# Nanobody variants against a Colwellia YgjP-like protein

The target was a YgjP-like metallopeptidase domain-containing protein from Colwellia, and the sequence used may represent a single domain of it.

Target sequence: MLSYQLIRSVKRKTVGLQVKHGKIIIRAPKYVSEDDIANIVKSKSLWLHRKIAEQNAQPASQNNHYQKDSQLLINGELKTLDIHYGLFPEITLHQDTIIATLASKLKIKIADDIKTRDKYVKQQLEAWLKQQTYAYIDENLSLYAEKIGVLPKSFKVRLYKSRWGSCNSRSELSFSSLLAMTPKWIIDYVIVHELCHLRHMNHSTKFWQLVALNYPNYDSAKAWLKSHQNQLQWPTI

The site comprised a helical stretch, the loop that follows it and a short piece of strand. The binder was a 115-residue nanobody (VHH).

Starting nanobody sequence: QLQLVESGGGLVQAGGSMRLSCAASRNIRKFTLGWHRQAPGKQRELVAKILGKVTEYADSVKGRFTISRDNTKNTVYLQMNSLKVEDTAVYYCAALVLRGGQEYWGQGTQVTVSS

The two are predicted to dock like this:
Amino acid sequence: MLSYQLIRSVKRKTVGLQVKHGKIIIRAPKYVSEDDIANIVKSKSLWLHRKIAEQNAQPASQNNHYQKDSQLLINGELKTLDIHYGLFPEITLHQDTIIATLASKLKIKIADDIKTRDKYVKQQLEAWLKQQTYAYIDENLSLYAEKIGVLPKSFKVRLYKSRWGSCNSRSELSFSSLLAMTPKWIIDYVIVHELCHLRHMNHSTKFWQLVALNYPNYDSAKAWLKSHQNQLQWPTI
Amino acid sequence: QLQLVESGGGLVQAGGSMRLSCAASRNIRKFTLGWHRQAPGKQRELVAKILGKVTEYADSVKGRFTISRDNTKNTVYLQMNSLKVEDTAVYYCAALVLRGGQEYWGQGTQVTVSS
Repeated sequence: MLSYQLIRSVKRKTVGLQVKHGKIIIRAPKYVSEDDIANIVKSKSLWLHRKIAEQNAQPASQNNHYQKDSQLLINGELKTLDIHYGLFPEITLHQDTIIATLASKLKIKIADDIKTRDKYVKQQLEAWLKQQTYAYIDENLSLYAEKIGVLPKSFKVRLYKSRWGSCNSRSELSFSSLLAMTPKWIIDYVIVHELCHLRHMNHSTKFWQLVALNYPNYDSAKAWLKSHQNQLQWPTI
Repeated sequence: QLQLVESGGGLVQAGGSMRLSCAASRNIRKFTLGWHRQAPGKQRELVAKILGKVTEYADSVKGRFTISRDNTKNTVYLQMNSLKVEDTAVYYCAALVLRGGQEYWGQGTQVTVSS
């Protein structure tokens, strides 16, 4: 039998089934009996098992994030990190590998100091992700702005862990440097989403109608982001 | 750095027309370009701006003013028709870099509309 947490609310009119972190949460009105809830869970057991399996199949968080053989998404594709030393620091992208080349002058200082080496690798990756995100948005933002018929004032790219983009009342856009880990079509969705805020600041029906007009597959983009959230983490050292 | 130099200002009778030009020192393709004005005793206000083919105008000038650009000449224009005494101001060319929001301003050109 599936085990679940039951949360009752006087404000709810329907039974809601949710799977979070591999655990079942049922939100129900006060008047719905436990027998009715158990029958609903039983009737949805295939769906619930599938949802739990999907979440459990997501990669677990790594504890070697910035070290050789760790993995991260780049452009929506899983890459294995390798660390080299060379004359100039750089990030080099290959089919299955991303190479962080640290400056050779650092090798003696950091070869035995794993925490400091991880910090240099993390900083180089952050700078590279930021540059990649800037380049893509700089090339594409005005094209989407013209399509939608809006005039953003500016954009910037920063490391944001809690959101992919934002738009303020001054028409200033912000984008997360972590977008470089996502496929280009996801970056496109975030661009369209933030540009649509220039007409509708809240997530009203009119806002989503404008998003749908300019990015018809927006539900697929939202689903992709949800299903890949564990692979898009950027932990502290 | 980007330098902007306005030209074309002067004296004109109400109901007349005037075209302002703003020459940029380098390629303007990725800039939002605009015209602002400051009448005596008033704050500087947006008149018109353009990015690609998208334009925006202040309500007070809609239908009378047209902003345009020529990327091959690195120049932005403001065609002003049906001029009113209220249009008297110093007109400033502005360029805005979308990436980061850096602003560049010209020194301004005087437009005086006489009755």

Residues are numbered sequentially along each chain, without an antibody numbering scheme. On the target, the helix supplied Y134, D138, E139, L141, S142, L143, A145 and E146, the loop ran from G149 to K153, and the strand supplied S154 and F155. All interfaces were generated by modelling, and the effects on binding were predicted from them rather than measured. Each variant was made from the running best, initially the starting design, and compared with it.

## CDR3 at the strand and CDR2 at the loop

L98W enlarged a CDR3 leucine that lay against target P152 and F155 and shared a backbone hydrogen bond with F155. The variant was a far poorer predicted binder and was set aside. It could not be placed on the target with confidence, which suggests that the indole ring was too bulky for a spot where the two backbones approach closely.

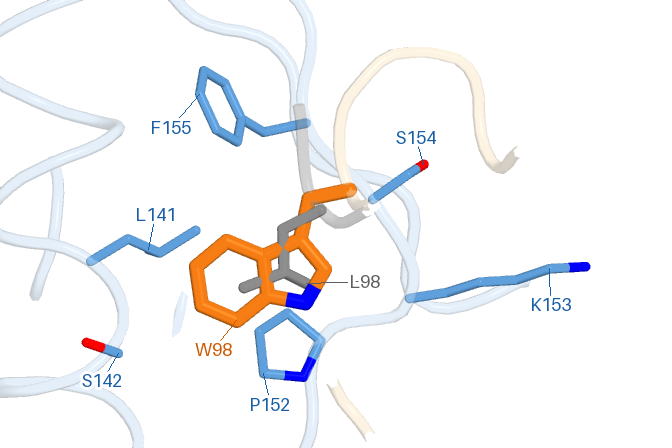
The L98W change, with the old side chain in gray, the new one in orange and target residues, including P152 and F155, in blue. Each close-up shows one of several predicted models, with close polar atoms joined by dashes; the description keeps to bonds found in a majority of the models.

In CDR2, K49V replaced a lysine that rested on target L151. Predicted affinity was essentially unchanged, and K49 was kept. The shorter valine only grazed L151, so the lysine's contact probably contributed little on balance.

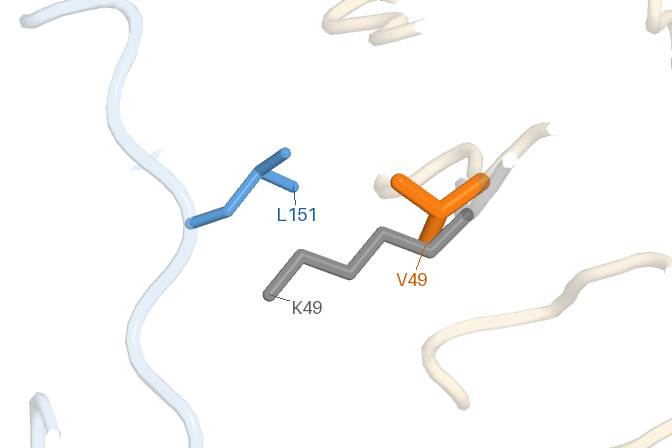
The K49V change beside target L151.

L51A and V54N were made together in CDR2. Binder L51 had contacted target S142 and L151, while V54 had covered E146, G149, V150 and L151. The pair was expected to reduce affinity greatly and was not retained. A51 scarcely reached L151. N54 still touched G149 and L151 and formed hydrogen bonds to the backbone of A145 and V150, and binder L98 gained a contact with target K153. The new bonds apparently did not repay the loss of nonpolar packing, although the two changes were not separated.

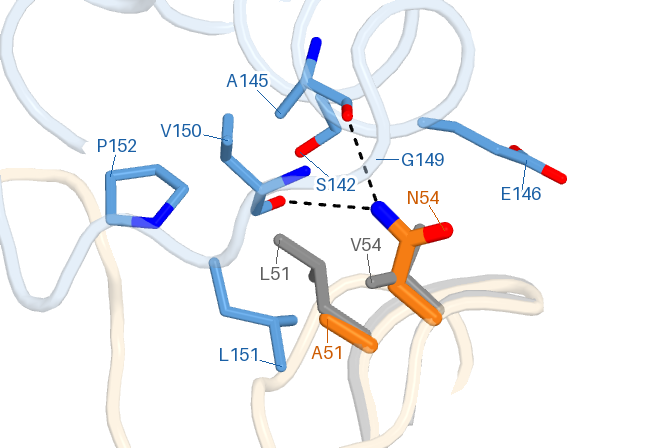
The L51A and V54N changes among target S142, A145, E146 and loop residues G149 to P152.

The next variant combined T55D, at a CDR2 residue that only brushed target L151, with L98K, at the leucine lying on P152 and F155. It was a much poorer predicted binder and was dropped. Modelling gave no reliable arrangement of the complex. Placing a charge against proline and phenylalanine would plausibly be costly, but the aspartate may also have contributed.

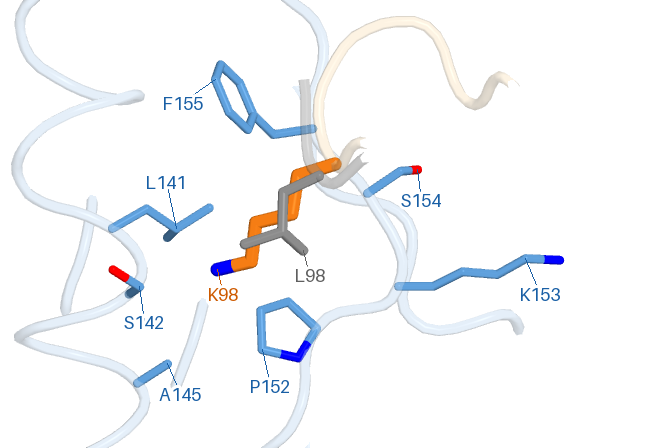
The L98K change laid onto the earlier design's pose, near target P152 and F155.

## Binder residues facing the helix

R99E reversed the charge of a CDR3 arginine that leaned on target Y134 and F155. A large reduction in affinity was expected, so the arginine stayed. E99 still touched both aromatic rings, but its carboxylate sat close to target D138. Repulsion between the two acids was the likely cause.

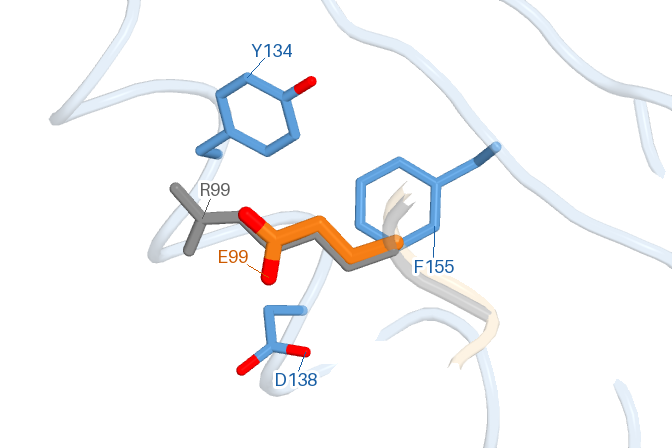
The R99E change with target Y134, D138 and F155.

K53R and R99K each exchanged one basic residue for the other. Binder K53 had touched target E146 and made a backbone hydrogen bond to it, and R99 had lain against Y134 and F155. This variant was a poorer predicted binder and was not carried forward. Both new residues kept those interactions, so the contacts did not explain the result.

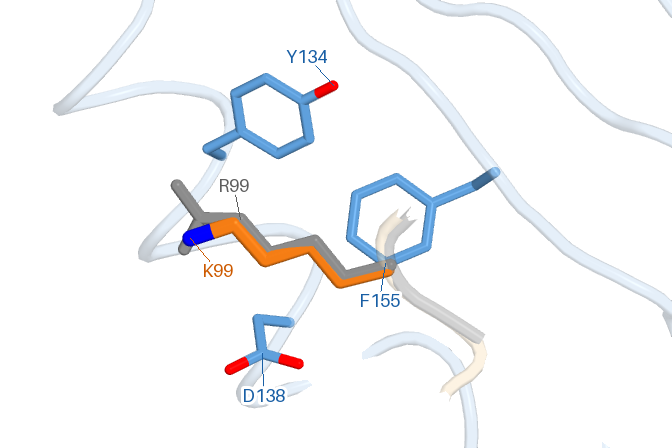
The R99K change with target Y134, D138 and F155.

## Around target L151 and the neighboring strand

E56D shortened a CDR2 glutamate in contact with target L151, while G101R added a long side chain to a CDR3 glycine at the fringe of target S154. Together they were expected to reduce affinity sharply, and neither was kept. No dependable model of the complex emerged. Losing the glycine may have restricted the shape of CDR3, but neither change was tested alone.

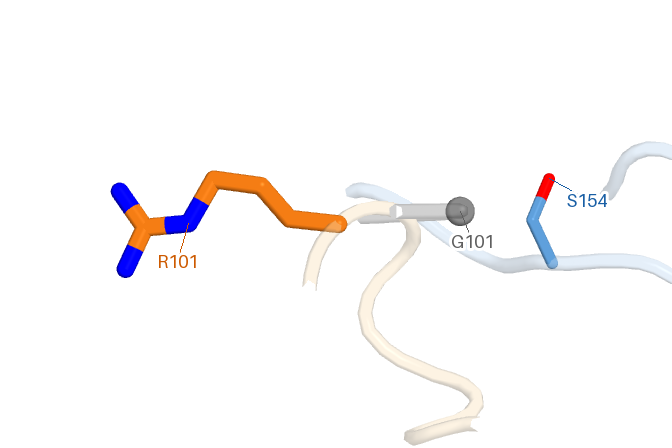
The G101R change beside target S154.

L51S put a small polar residue in place of the leucine that spanned target S142 and L151. The result was a far poorer predicted binder, and the leucine was retained. The variant's position on the target was uncertain. Taken with the earlier variant containing L51A, this suggested that position 51 needed a sizeable hydrophobic side chain between helix and loop.

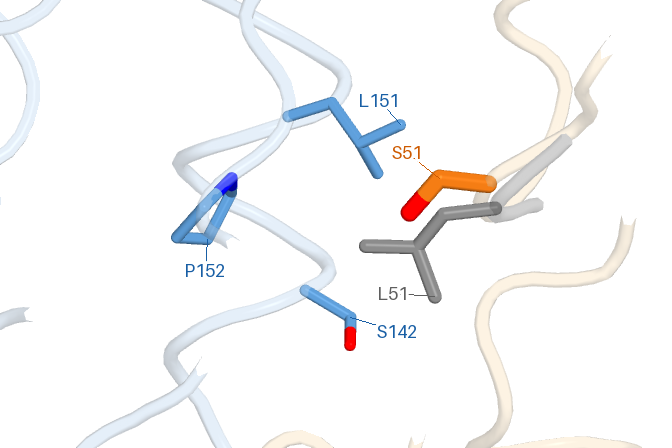
The L51S change with target S142, L151 and P152.

In CDR3, L96D altered a leucine that lay along target K153, and G100W altered a glycine whose backbone was hydrogen bonded to that of F155. The combination was expected to reduce affinity severely and was discarded. The complex could not be modelled convincingly. Tryptophan may have disturbed the backbone pairing, or aspartate may have forfeited packing on the aliphatic part of K153 despite its complementary charge.

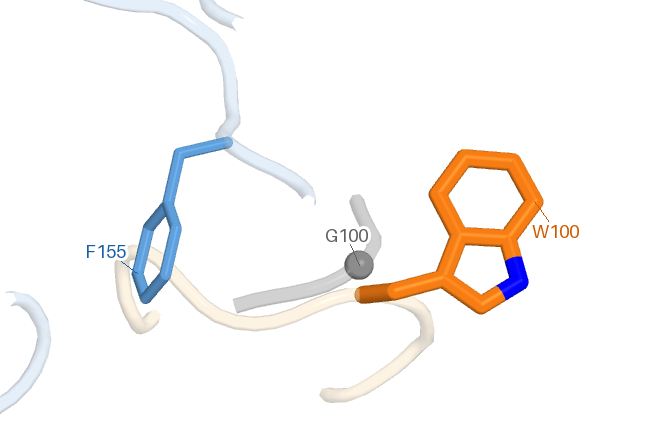
The G100W change beside target F155.

K53F and E56R changed the CDR2 residues that touched target E146 and L151, respectively. The variant was a much poorer predicted binder, leaving the starting design as the running best. With no trustworthy placement, the cause remained unclear. Removal of a positive charge near the acidic E146 was one possibility, and a poor fit for arginine at position 56 was another.

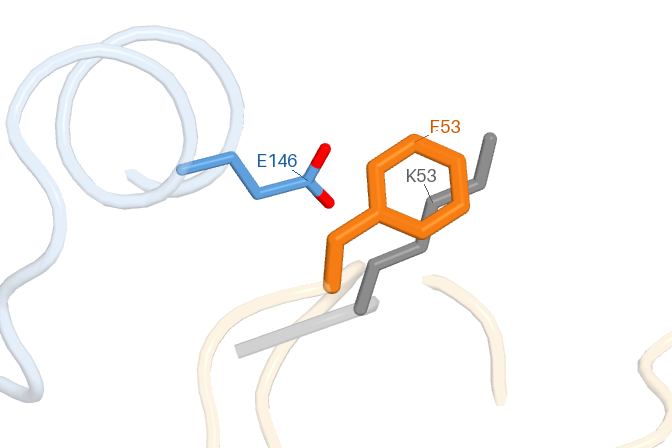
The K53F change beside target E146.

T32I, at a CDR1 threonine in marginal contact with target P152, was paired with E56K, at the glutamate resting on L151. This variant was a better predicted binder and became the running best. I32 settled against L151, whereas K56 hardly touched it, and binder K53 lost its packing on target E146. Added hydrophobic contact from isoleucine was a plausible source of the gain, though this variant could not apportion the credit.

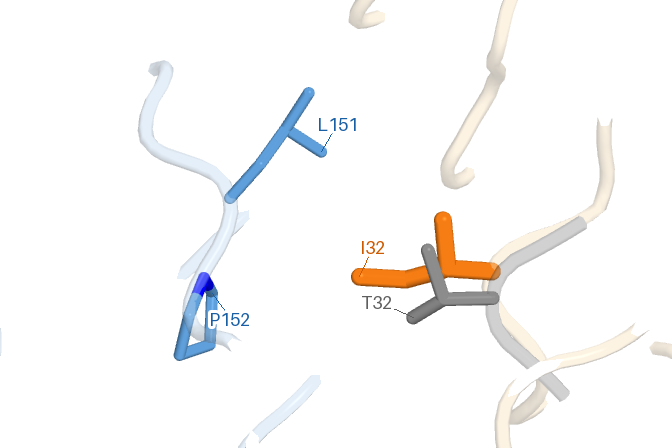
The T32I change with target L151 and P152.

On the design now carrying I32 and K56, K49Y replaced the lysine adjoining target L151 with an aromatic residue. The change was expected to reduce affinity greatly and was rejected. No well-defined binding arrangement was obtained. Since valine had been tolerated here, the bulk of tyrosine was a likelier cause than the loss of charge.

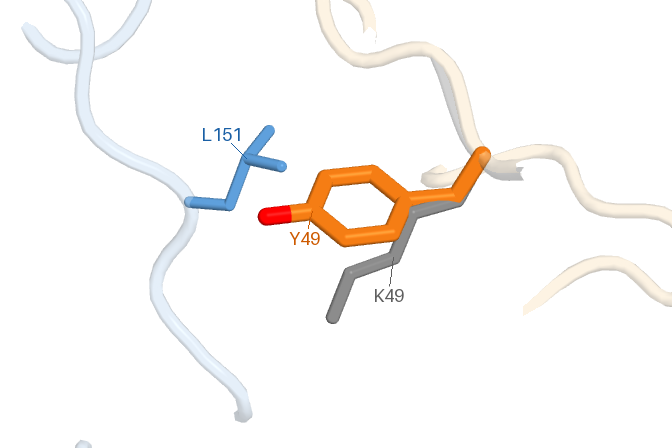
The K49Y change laid onto the earlier design's pose, beside target L151.

## The acidic helix face and the adjoining loop

K30H replaced the CDR1 lysine that formed salt bridges with target D138 and E139. The histidine variant was a poorer predicted binder, and K30 remained. H30 made a hydrogen bond to S142 instead, and binder R99 picked up a salt bridge with D138. These evidently fell short of compensating, probably because histidine is shorter and mostly uncharged, and so less suited to a pair of acids.

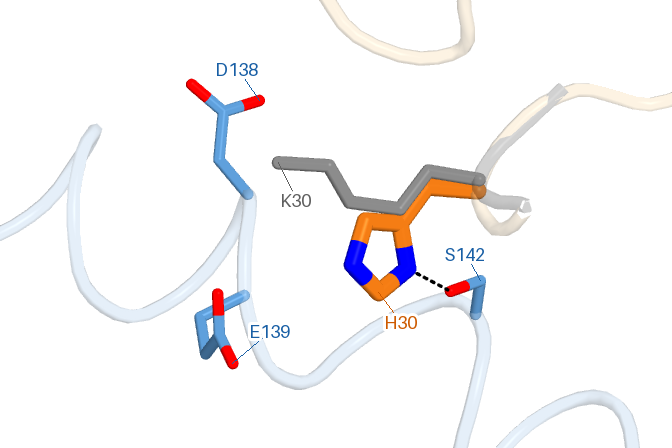
The K30H change with target D138, E139 and S142.

V54Y and R99S were introduced together. In the running best, V54 contacted target E146, G149 and L151, and R99 contacted Y134 and F155. The pair was expected to enhance affinity, and both changes were carried forward. Y54 kept the valine's contacts and added a hydrogen bond to the backbone of G149. S99 stayed against both rings and hydrogen bonded to Y134. Elsewhere, binder K30, I32 and L51 gained packing on target D138, P152 and A145, respectively. The interface seemed to fit more closely overall, but the benefit could not be assigned to either change alone.

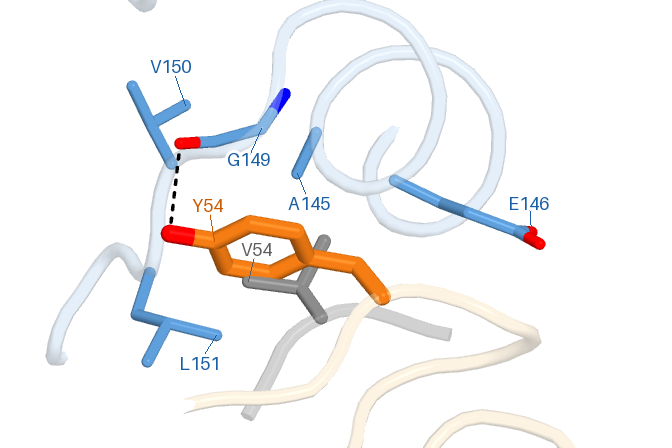
The V54Y change with target A145, E146, G149, V150 and L151.

K56E restored the starting glutamate in place of a lysine that, in the new running best, lay against target L151. The variant was a better predicted binder and was adopted. E56 touched L151 as well, so direct contacts did not account for the difference. An acid may have better suited surroundings that included binder K49 and target K153. The result also pointed to T32I as the useful part of the earlier pair, although the background had since changed.

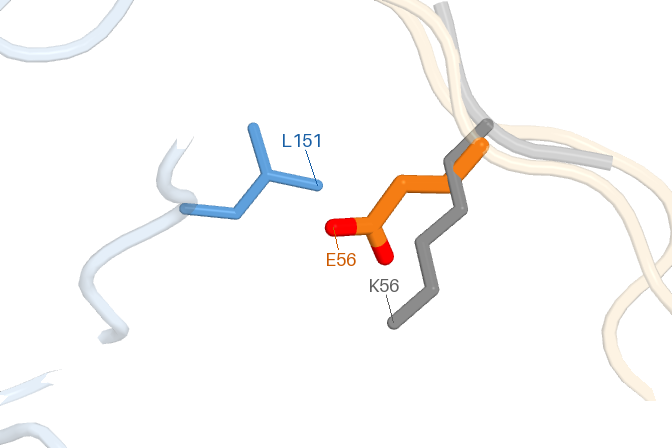
The K56E change beside target L151.

K53H altered the CDR2 lysine that made a backbone hydrogen bond to target E146. Expected affinity stayed about level, and the running best was unchanged. H53 preserved that bond and formed another to E146, which may merely have offset the loss of positive charge near the acid.

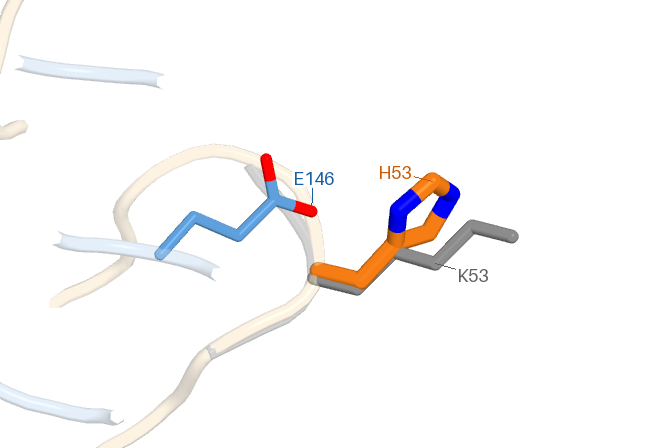
The K53H change beside target E146.

## The interface as a whole

The best design overall carried T32I, V54Y and R99S, with position 56 returned to glutamate. It was a far better predicted binder than the starting design, and its interface was modelled with confidence.

Final nanobody sequence: QLQLVESGGGLVQAGGSMRLSCAASRNIRKFILGWHRQAPGKQRELVAKILGKYTEYADSVKGRFTISRDNTKNTVYLQMNSLKVEDTAVYYCAALVLSGGQEYWGQGTQVTVSS

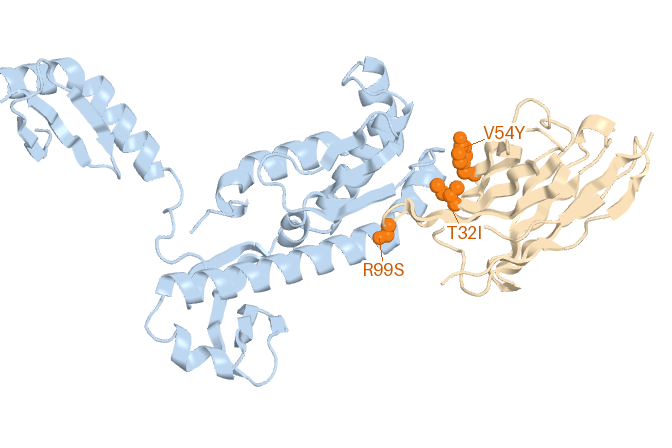
The final complex, with the target in pale blue, the binder in pale orange and the side chains changed by T32I, V54Y and R99S as orange spheres.

The predictions favored a binder that surrounded target L151 with nonpolar side chains: isoleucine at 32, leucine at 51 and, at 54, a tyrosine that also bonded to the loop backbone. At the strand, they favored leucine at 98 and glycine at 100, both paired with the backbone of target F155, with binder L96 lying along target K153. At the helix, they favored lysine at 30 to bridge D138 and E139, and accommodated a small hydrogen-bonding serine at 99 beside Y134. Support for the choices at 32, 54, 96 and 100, and for serine at 99, came only from paired changes. Glutamate was preferred to lysine at 56, while positions 49 and 53 tolerated valine and histidine, respectively.

The predictions disfavored large aromatic residues at binder positions 49 and 98, a small polar residue at 51, loss of the lysine at 30, and an acid at 99 next to target D138.